# Swapping residues in a nanobody against a bacterial transcriptional regulator

The target was a DNA-binding transcriptional regulator from Pseudomonadota.

Target sequence: MKIRPINPRKRESDADFRALARALAALGEPQQVAAFLRDLCTPAELEAMCDRWKVVPLIESGEPYRAIHEKTGVSVTTIGRVARTLSEGAGGYSAALEAVAATTA

Starting nanobody, numbered sequentially along the chain: QVQLVESGGGLVQPGGSLRLSCVDSRSDLAGYLLNWYRQAPGKERELVAALLPNGSAKYADSVKGRFTISRDNAKNTVYLQMRDLKPEDTAVYYCNLENLMIMERSPWGQGTQVTVSS

Predicted complex (target, then binder):
């Protein structure tokens, strides 16, 4: 599991996470964000993040997990975890999908 | 290449109703942002309504409360129900699908003409 439990005594690690989020938010251009993520992450980490992101709209539209797996190659285990995060998580996936949809011209 | 076909337009009086349809030959709307646009003579194409994958709908201010976007997954069809039509709604209406992962829209179809006049 990639999500760690929150430790209330680790205020500096929360500050570190917020600093990372602030850097991502400040870049503003997709090419700059892509470059930052390539520097920050291993190829395996990027692949895992891309896998999780690309199944979000399919899950939200009610697509069966098996069909999502066949369309994307993403494991059913990962699809299930993303679905649980959509319903029980921080709301970040939904916010990002809304933001991307709002750039529709 | 996928081609969407719009239908259901026509001539109506102010206050009338029409239901536009858009059929996707691929038979799969899953995961797409579903859009209706319109283009009046001499104007640029403008977004009228969008349906997000989760079923949330968004509307241009000029049509809120009068238009409803929806889909029927079994028929792979997107609808735009238009009520209380006004002369300013006169336009060619187009649908498209947008793949939010690659920011790519389906090609524009021929559209369907809606004319509102007394």
């Amino acid at each position: 599991m990639k999500i760690r439990p929150i430790n209330p005594r680790k205020r500096e690690s929360d500050a570190d996470f917020r600093a990372l989020a602030r850097a991502l938010a400040a870049l503003g251009e997709p090419q700059q964000v892509a470059a930052f993520l390539r520097d920050l992450c291993t190829p395996a980490e990027l692949e895992a993040m891309c896998d999780r992101w690309k199944v979000v709209p399919l899950i939200e539209s009610g697509e069966p997990y098996r069909a999502i797996h066949e369309k994307t190659g993403v494991s059913v285990t990962t699809i299930g975890r993303v679905a649980r995060t959509l319903s029980e998580g921080a709301g970040g996936y939904s916010a990002a999908l809304e933001a991307v949809a709002a750039t529709t011209a | 290449q996928v081609q969407l076909v719009e239908s259901g337009g026509g001539l109506v009086q102010p206050g009338g109703s029409l239901r536009l349809s858009c059929v996707d030959s691929r038979s799969d709307l899953a995961g797409y942002l579903l859009n209706w646009y319109r283009q009046a003579p001499g104007k640029e194409r403008e977004l009228v309504a969008a349906l997000l994958p989760n079923g949330s709908a968004k509307y241009a201010d000029s049509v809120k409360g009068r238009f409803t976007i929806s889909r029927d997954n079994a028929k792979n069809t997107v609808y735009l129900q238009m009520r209380d039509l006004k002369p300013e709604d006169t336009a060619v209406y187009y649908c498209n699908l947008e793949n939010l992962m690659i920011m790519e829209r389906s090609p524009w179809g021929q559209g369907t003409q809606v004319t509102v006049s007394s």

All structures and binding outcomes here were predicted by computer, not measured.

## Design 1: L52F

L52, in the binder's CDR2 loop, rested against target E98 and A101. L52F yielded a binder predicted to grip far less firmly than the starting design, which remained the reference for comparison. The variant could not be placed reliably on the target. Possibly the rigid phenyl ring needed more room than this helical surface allowed.

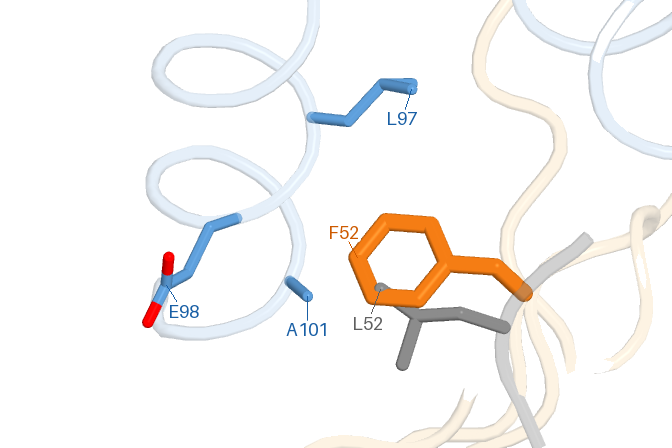
L52F near target L97, E98 and A101, with the old side chain gray, the new one orange and target residues blue. Throughout, dashed lines are the polar contacts of just the one model drawn; the description keeps to bonds found in a majority of the models.

## Design 2: G31Q

Binder G31, in CDR1, hydrogen-bonded through its backbone to target S61. In the modelled complex, the G31Q variant bound far less favorably than the reference and was dropped. No dependable pose emerged. Glycine permits close approach and unusual backbone angles, and glutamine may have denied the loop either one.

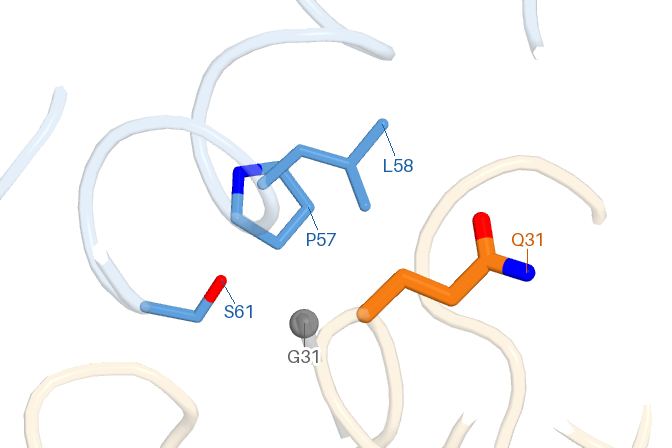
G31Q beside target P57, L58 and S61.

## Design 3: L33H + N54Y

Binder L33, in CDR1, lay against target A101 and T104, while binder N54, in CDR2, touched target E60. L33H + N54Y was expected to weaken the complex greatly, so the reference stood. The new contacts were uncertain. A polar ring beside alanine or a bulky tyrosine beside glutamate could each have been responsible.

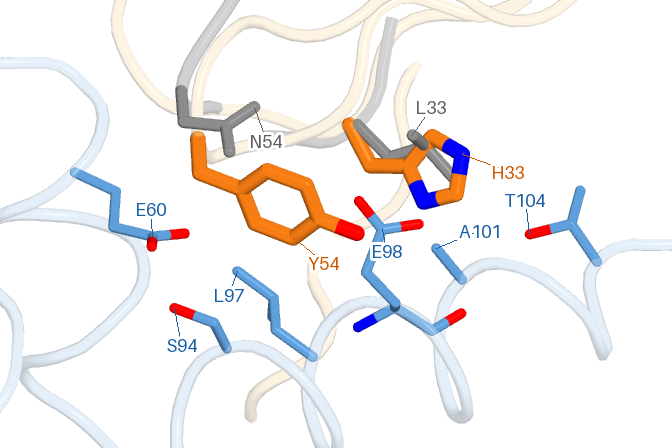
L33H + N54Y laid onto the earlier pose, with target E60, S94, L97, E98, A101 and T104.

## Design 4: L33F + E98V

This design changed binder L33 again, together with the binder's own E98, a CDR3 residue that touched and hydrogen-bonded to target T104. Following L33F + E98V, the complex was predicted to be about equally stable, and neither swap was kept.

F33 touched only target A101, V98 met target T104 without the hydrogen bond, and binder P53 lost target L97. The hydrogen bond therefore seemed dispensable, although the two swaps might have offset each other.

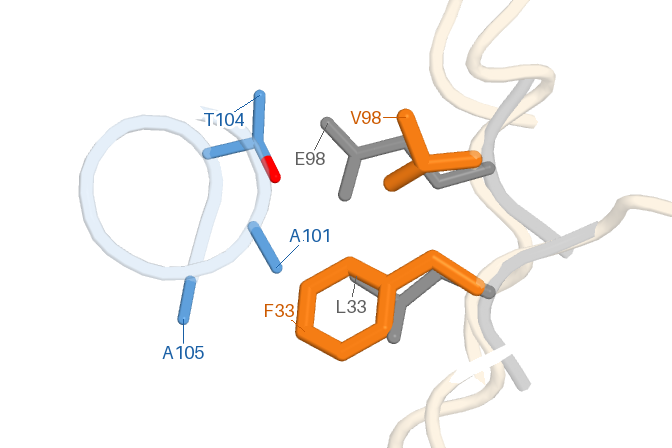
L33F + E98V with target A101, T104 and A105.

## Design 5: A30L

Binder A30, in CDR1, only grazed target L58, S61, E63 and K71. A30L made the nanobody a tighter binder in the prediction, and this design became the reference.

L30 settled against target S61 and E63. Binder framework residue R71 also gained contact with target S61, while binder L33 lost target T104. The longer side chain probably filled space that alanine had left empty.

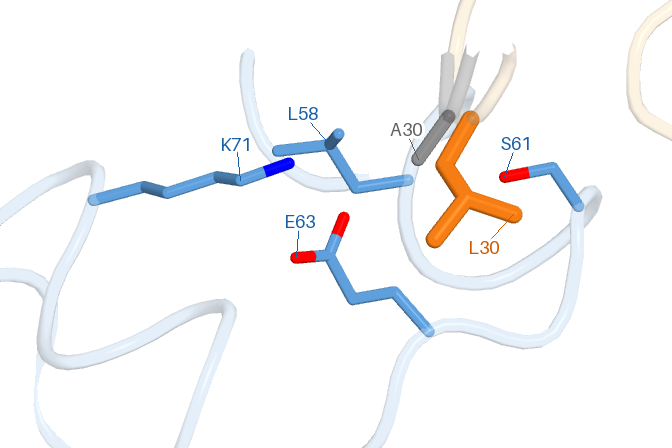
A30L among target L58, S61, E63 and K71.

## Design 6: L100I

Binder L100, in CDR3, covered a hydrophobic patch formed by target L97, V100 and A101. L100I was expected to weaken binding, so leucine stayed. I100 reached only target L97. Isoleucine is as large as leucine but branches nearer the backbone, which suggested that shape mattered here as well as hydrophobicity.

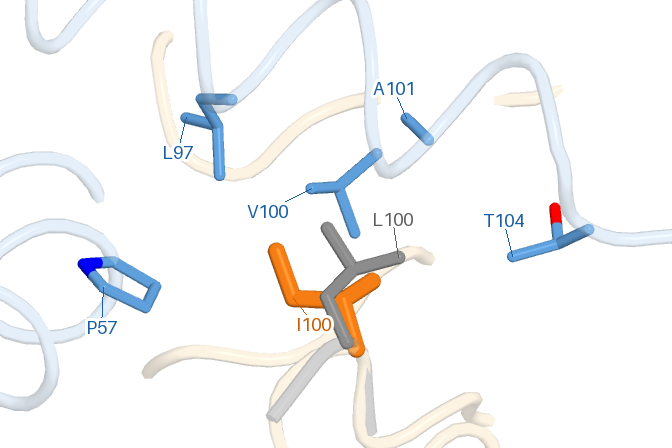
L100I with target P57, L97, V100, A101 and T104.

## Design 7: D28E + L30E

Binder D28, in CDR1, formed a salt bridge with target K71 while sitting near the like charge of target E63. Binder L30 touched target S61 and E63. D28E + L30E yielded a binder predicted to hold the target far less firmly than the reference, and it was discarded.

Its pose was unresolved. Adding another carboxylate near target E63 plausibly caused repulsion, though lengthening residue 28 could also have disturbed the salt bridge.

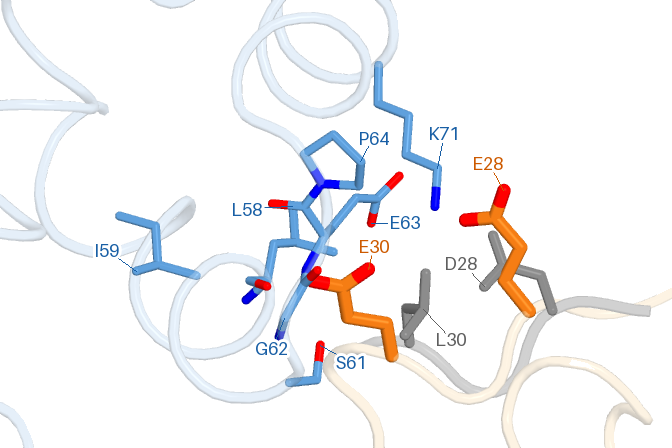
D28E + L30E laid onto the earlier pose, with target L58, I59, S61, G62, E63, P64 and K71.

## Design 8: N54H + R105M

Binder N54 leaned on target E60, and binder R105, in CDR3, brushed target T104 and A105. In simulation, the N54H + R105M variant bound far less favorably than the reference and was set aside, with no trustworthy pose. As in design 3, a ring at position 54 accompanied a large loss. That hinted at crowding, but neither design isolated the swap.

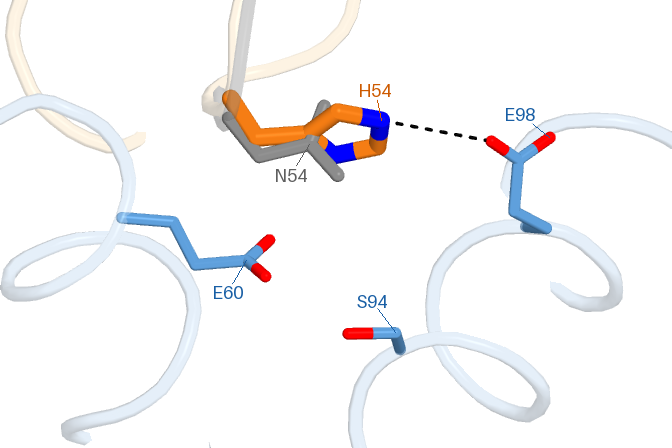
N54H near target E60, S94 and E98.

## Design 9: I102T

Binder I102, in CDR3, had no lasting contact with the target. I102T was expected to strengthen the complex, and it joined A30L in the reference.

T102 made no steady contact either. Binder L33 regained target T104, while binder L100 lost target V100 and binder M103 lost target T104. These shifts did not explain the gain.

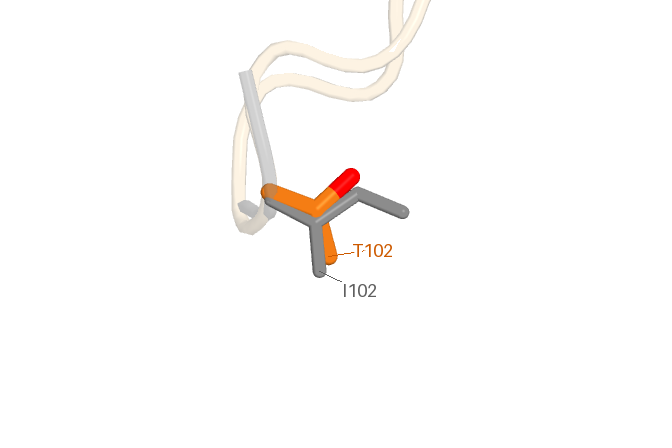
I102T, with no target residue close enough to be drawn.

## Design 10: N54S + E98I

Binder N54 still touched target E60, and binder E98 still hydrogen-bonded to target T104. Following N54S + E98I, the modelled complex was less stable, and the reference was unchanged.

S54 scarcely reached target E60, and I98 touched target T104 without a hydrogen bond. Binder L100 gained target P57, and binder R105 bonded to the backbone of target T104. However, binder L33, P53 and R71 lost target T104, L97 and S61, respectively. These scattered losses may have outweighed the gains.

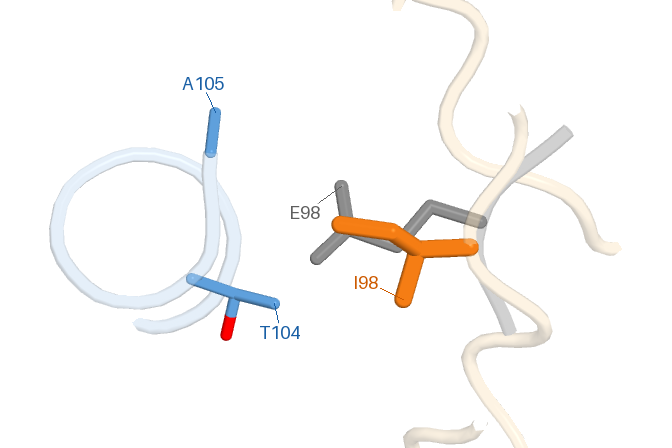
Binder swap E98I beside target T104 and A105.

## Design 11: L30H + M101I

Binder L30 sat against target S61 and E63, and binder M101, in CDR3, against target W53, K54 and P57. L30H + M101I gave a predicted tighter binder, and both swaps entered the reference.

Both new residues kept the same partners, so the contacts alone offered no explanation. Histidine may have suited its polar neighbors, or the less flexible isoleucine may have been easier to fix in place, but neither could be credited separately.

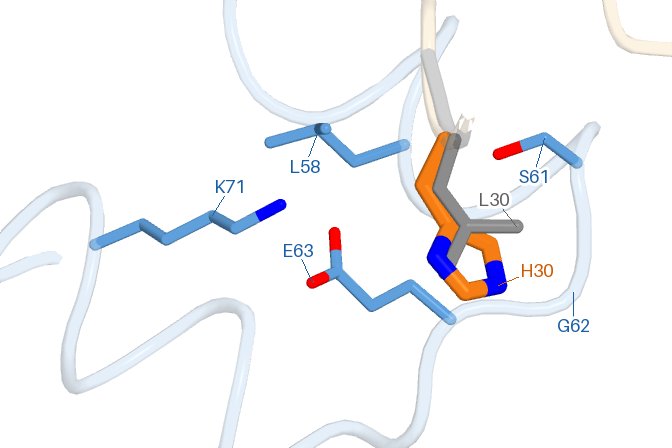
L30H with target L58, S61, G62, E63 and K71.

## Design 12: H30R

The binder's new H30 lay against target S61 and E63. H30R was expected to weaken binding, and histidine was retained.

R30 touched the same two residues but formed no salt bridge with target E63, and binder R71 lost target S61. A second long, positive side chain may have pushed R71 away. Placing opposite charges near each other did not guarantee a gain.

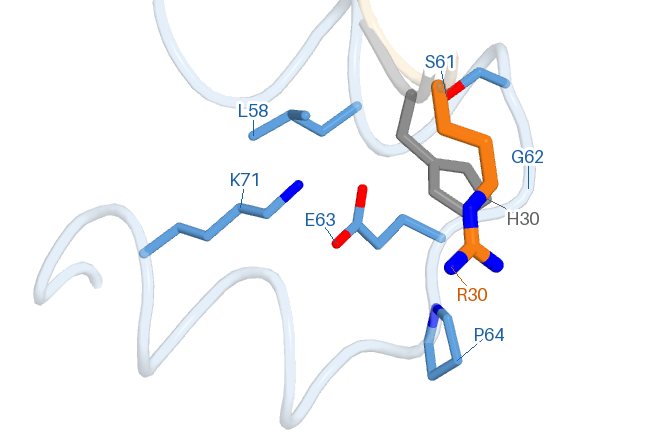
H30R with target L58, S61, G62, E63, P64 and K71.

## Design 13: P53N

Binder P53, in CDR2, nestled among target P57, E60, S61 and L97. P53N yielded a binder with a far weaker predicted grip than the reference, so proline stayed. No reliable arrangement was found. Proline's compact ring probably both shaped the loop and fitted between two helical stretches of the target, roles poorly suited to polar asparagine.

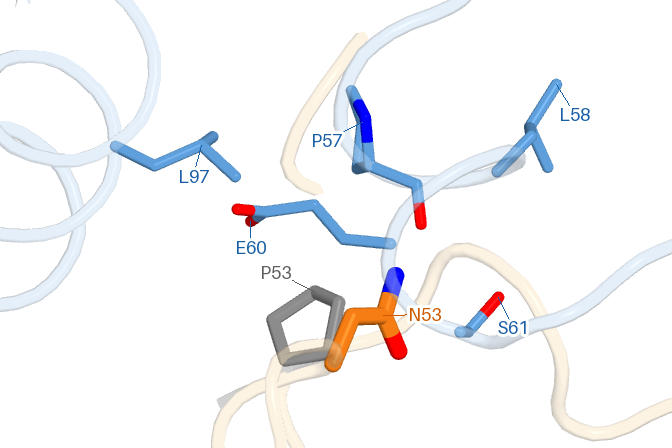
P53N laid onto the earlier pose, with target P57, L58, E60, S61 and L97.

## Design 14: N54S + E98V

This pair again replaced binder N54, which touched target E60, and binder E98, the hydrogen-bond partner of target T104. In the computed complex, the N54S + E98V variant bound more favorably than the reference and replaced it.

S54 and V98 only skimmed those partners, and binder L33 lost target T104, so the contacts did not account for the improvement. Valine may have fitted more easily than the larger isoleucine of design 10, but positions 30 and 101 had also changed since then.

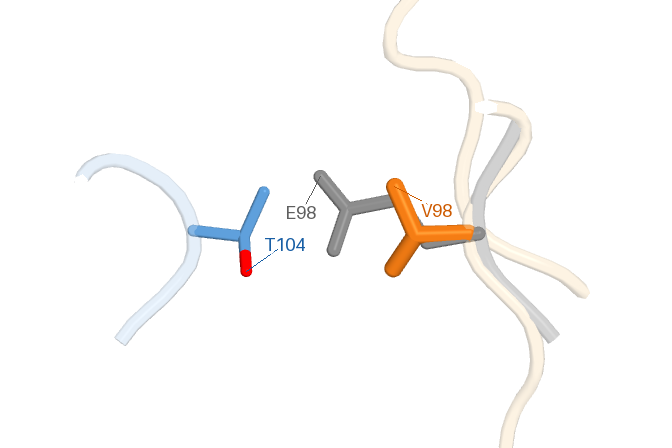
Binder swap E98V beside target T104.

## Design 15: L100M + I101T

Binder L100 touched target L97 and A101, while binder I101 touched target W53, K54 and P57. L100M + I101T was expected to weaken the complex and was not carried forward.

M100 met target P57, V100 and A101 but left L97. T101 touched target K54 and hydrogen-bonded to its backbone, giving up W53 and P57. Binder K58 gained a salt bridge with target E98, and binder M103 reached target T104. These additions apparently failed to repay the lost hydrophobic packing.

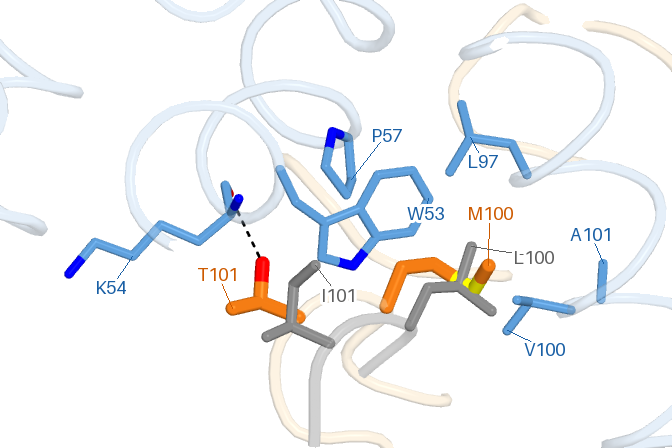
L100M + I101T with target W53, K54, P57, L97, V100 and A101.

## Design 16: L33M + P53T

Binder L33 rested on target A101, and binder P53 on target P57, E60, S61 and L97. Following L33M + P53T, the complex was predicted to be far less stable, and the reference held. The pose was too uncertain to assign contacts. Design 13 made the loss of proline the likelier cause, although methionine could have contributed.

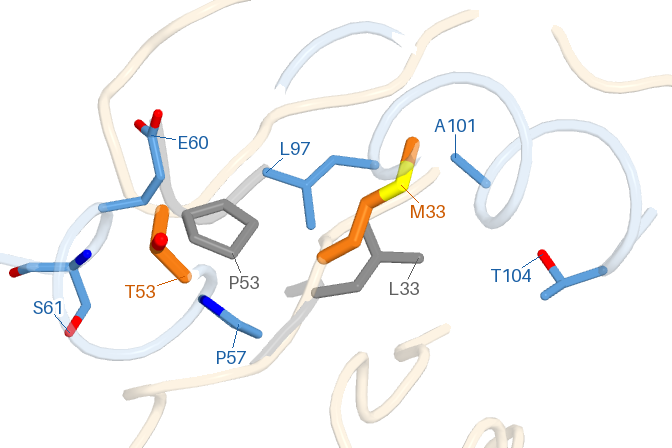
L33M + P53T laid onto the earlier pose, with target P57, E60, S61, L97, A101 and T104.

## The final design and what the target favored

Design 14 was the best overall, carrying A30H + N54S + E98V + M101I + I102T. It was predicted to bind far better than the starting nanobody, and its interface was modelled with confidence.

Final sequence: QVQLVESGGGLVQPGGSLRLSCVDSRSDLHGYLLNWYRQAPGKERELVAALLPSGSAKYADSVKGRFTISRDNAKNTVYLQMRDLKPEDTAVYYCNLVNLITMERSPWGQGTQVTVSS

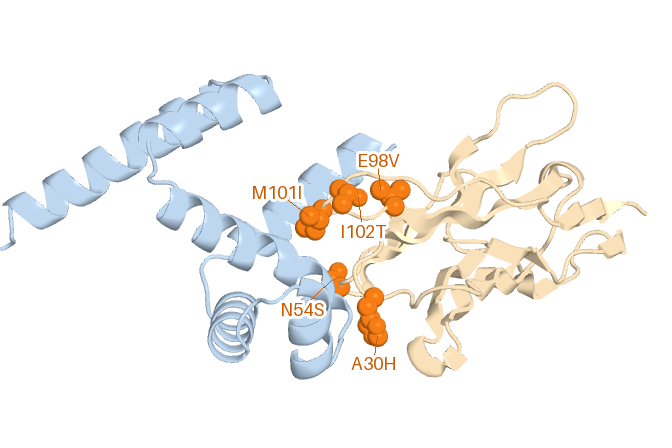
The whole final complex, with the target pale blue, the binder pale orange and side chains that differ from the start as orange spheres.

On the target's helices, the predictions favored closely fitted nonpolar side chains. Binder L33 and L52 met target A101, binder P53 bridged target P57 and L97, and binder M103 touched target V100. Leucine was preferred at binder position 100, against target L97 and A101, and a hydrophobic residue such as isoleucine at 101, against target W53, K54 and P57.

Around target S61 and E63, they favored glycine at binder position 31 and histidine or leucine at 30. Binder R71 and N73 also engaged target S61, and binder D28 paired with target K71. Smaller residues served at positions making little contact: serine at binder 54 together with valine at 98, and threonine at 102.

The predictions argued against replacing binder G31 or P53, and against phenylalanine at 52, isoleucine at 100 or arginine at 30. Less certainly, because those swaps came in pairs, they also disfavored rings at binder position 54 and added negative charge near target E63.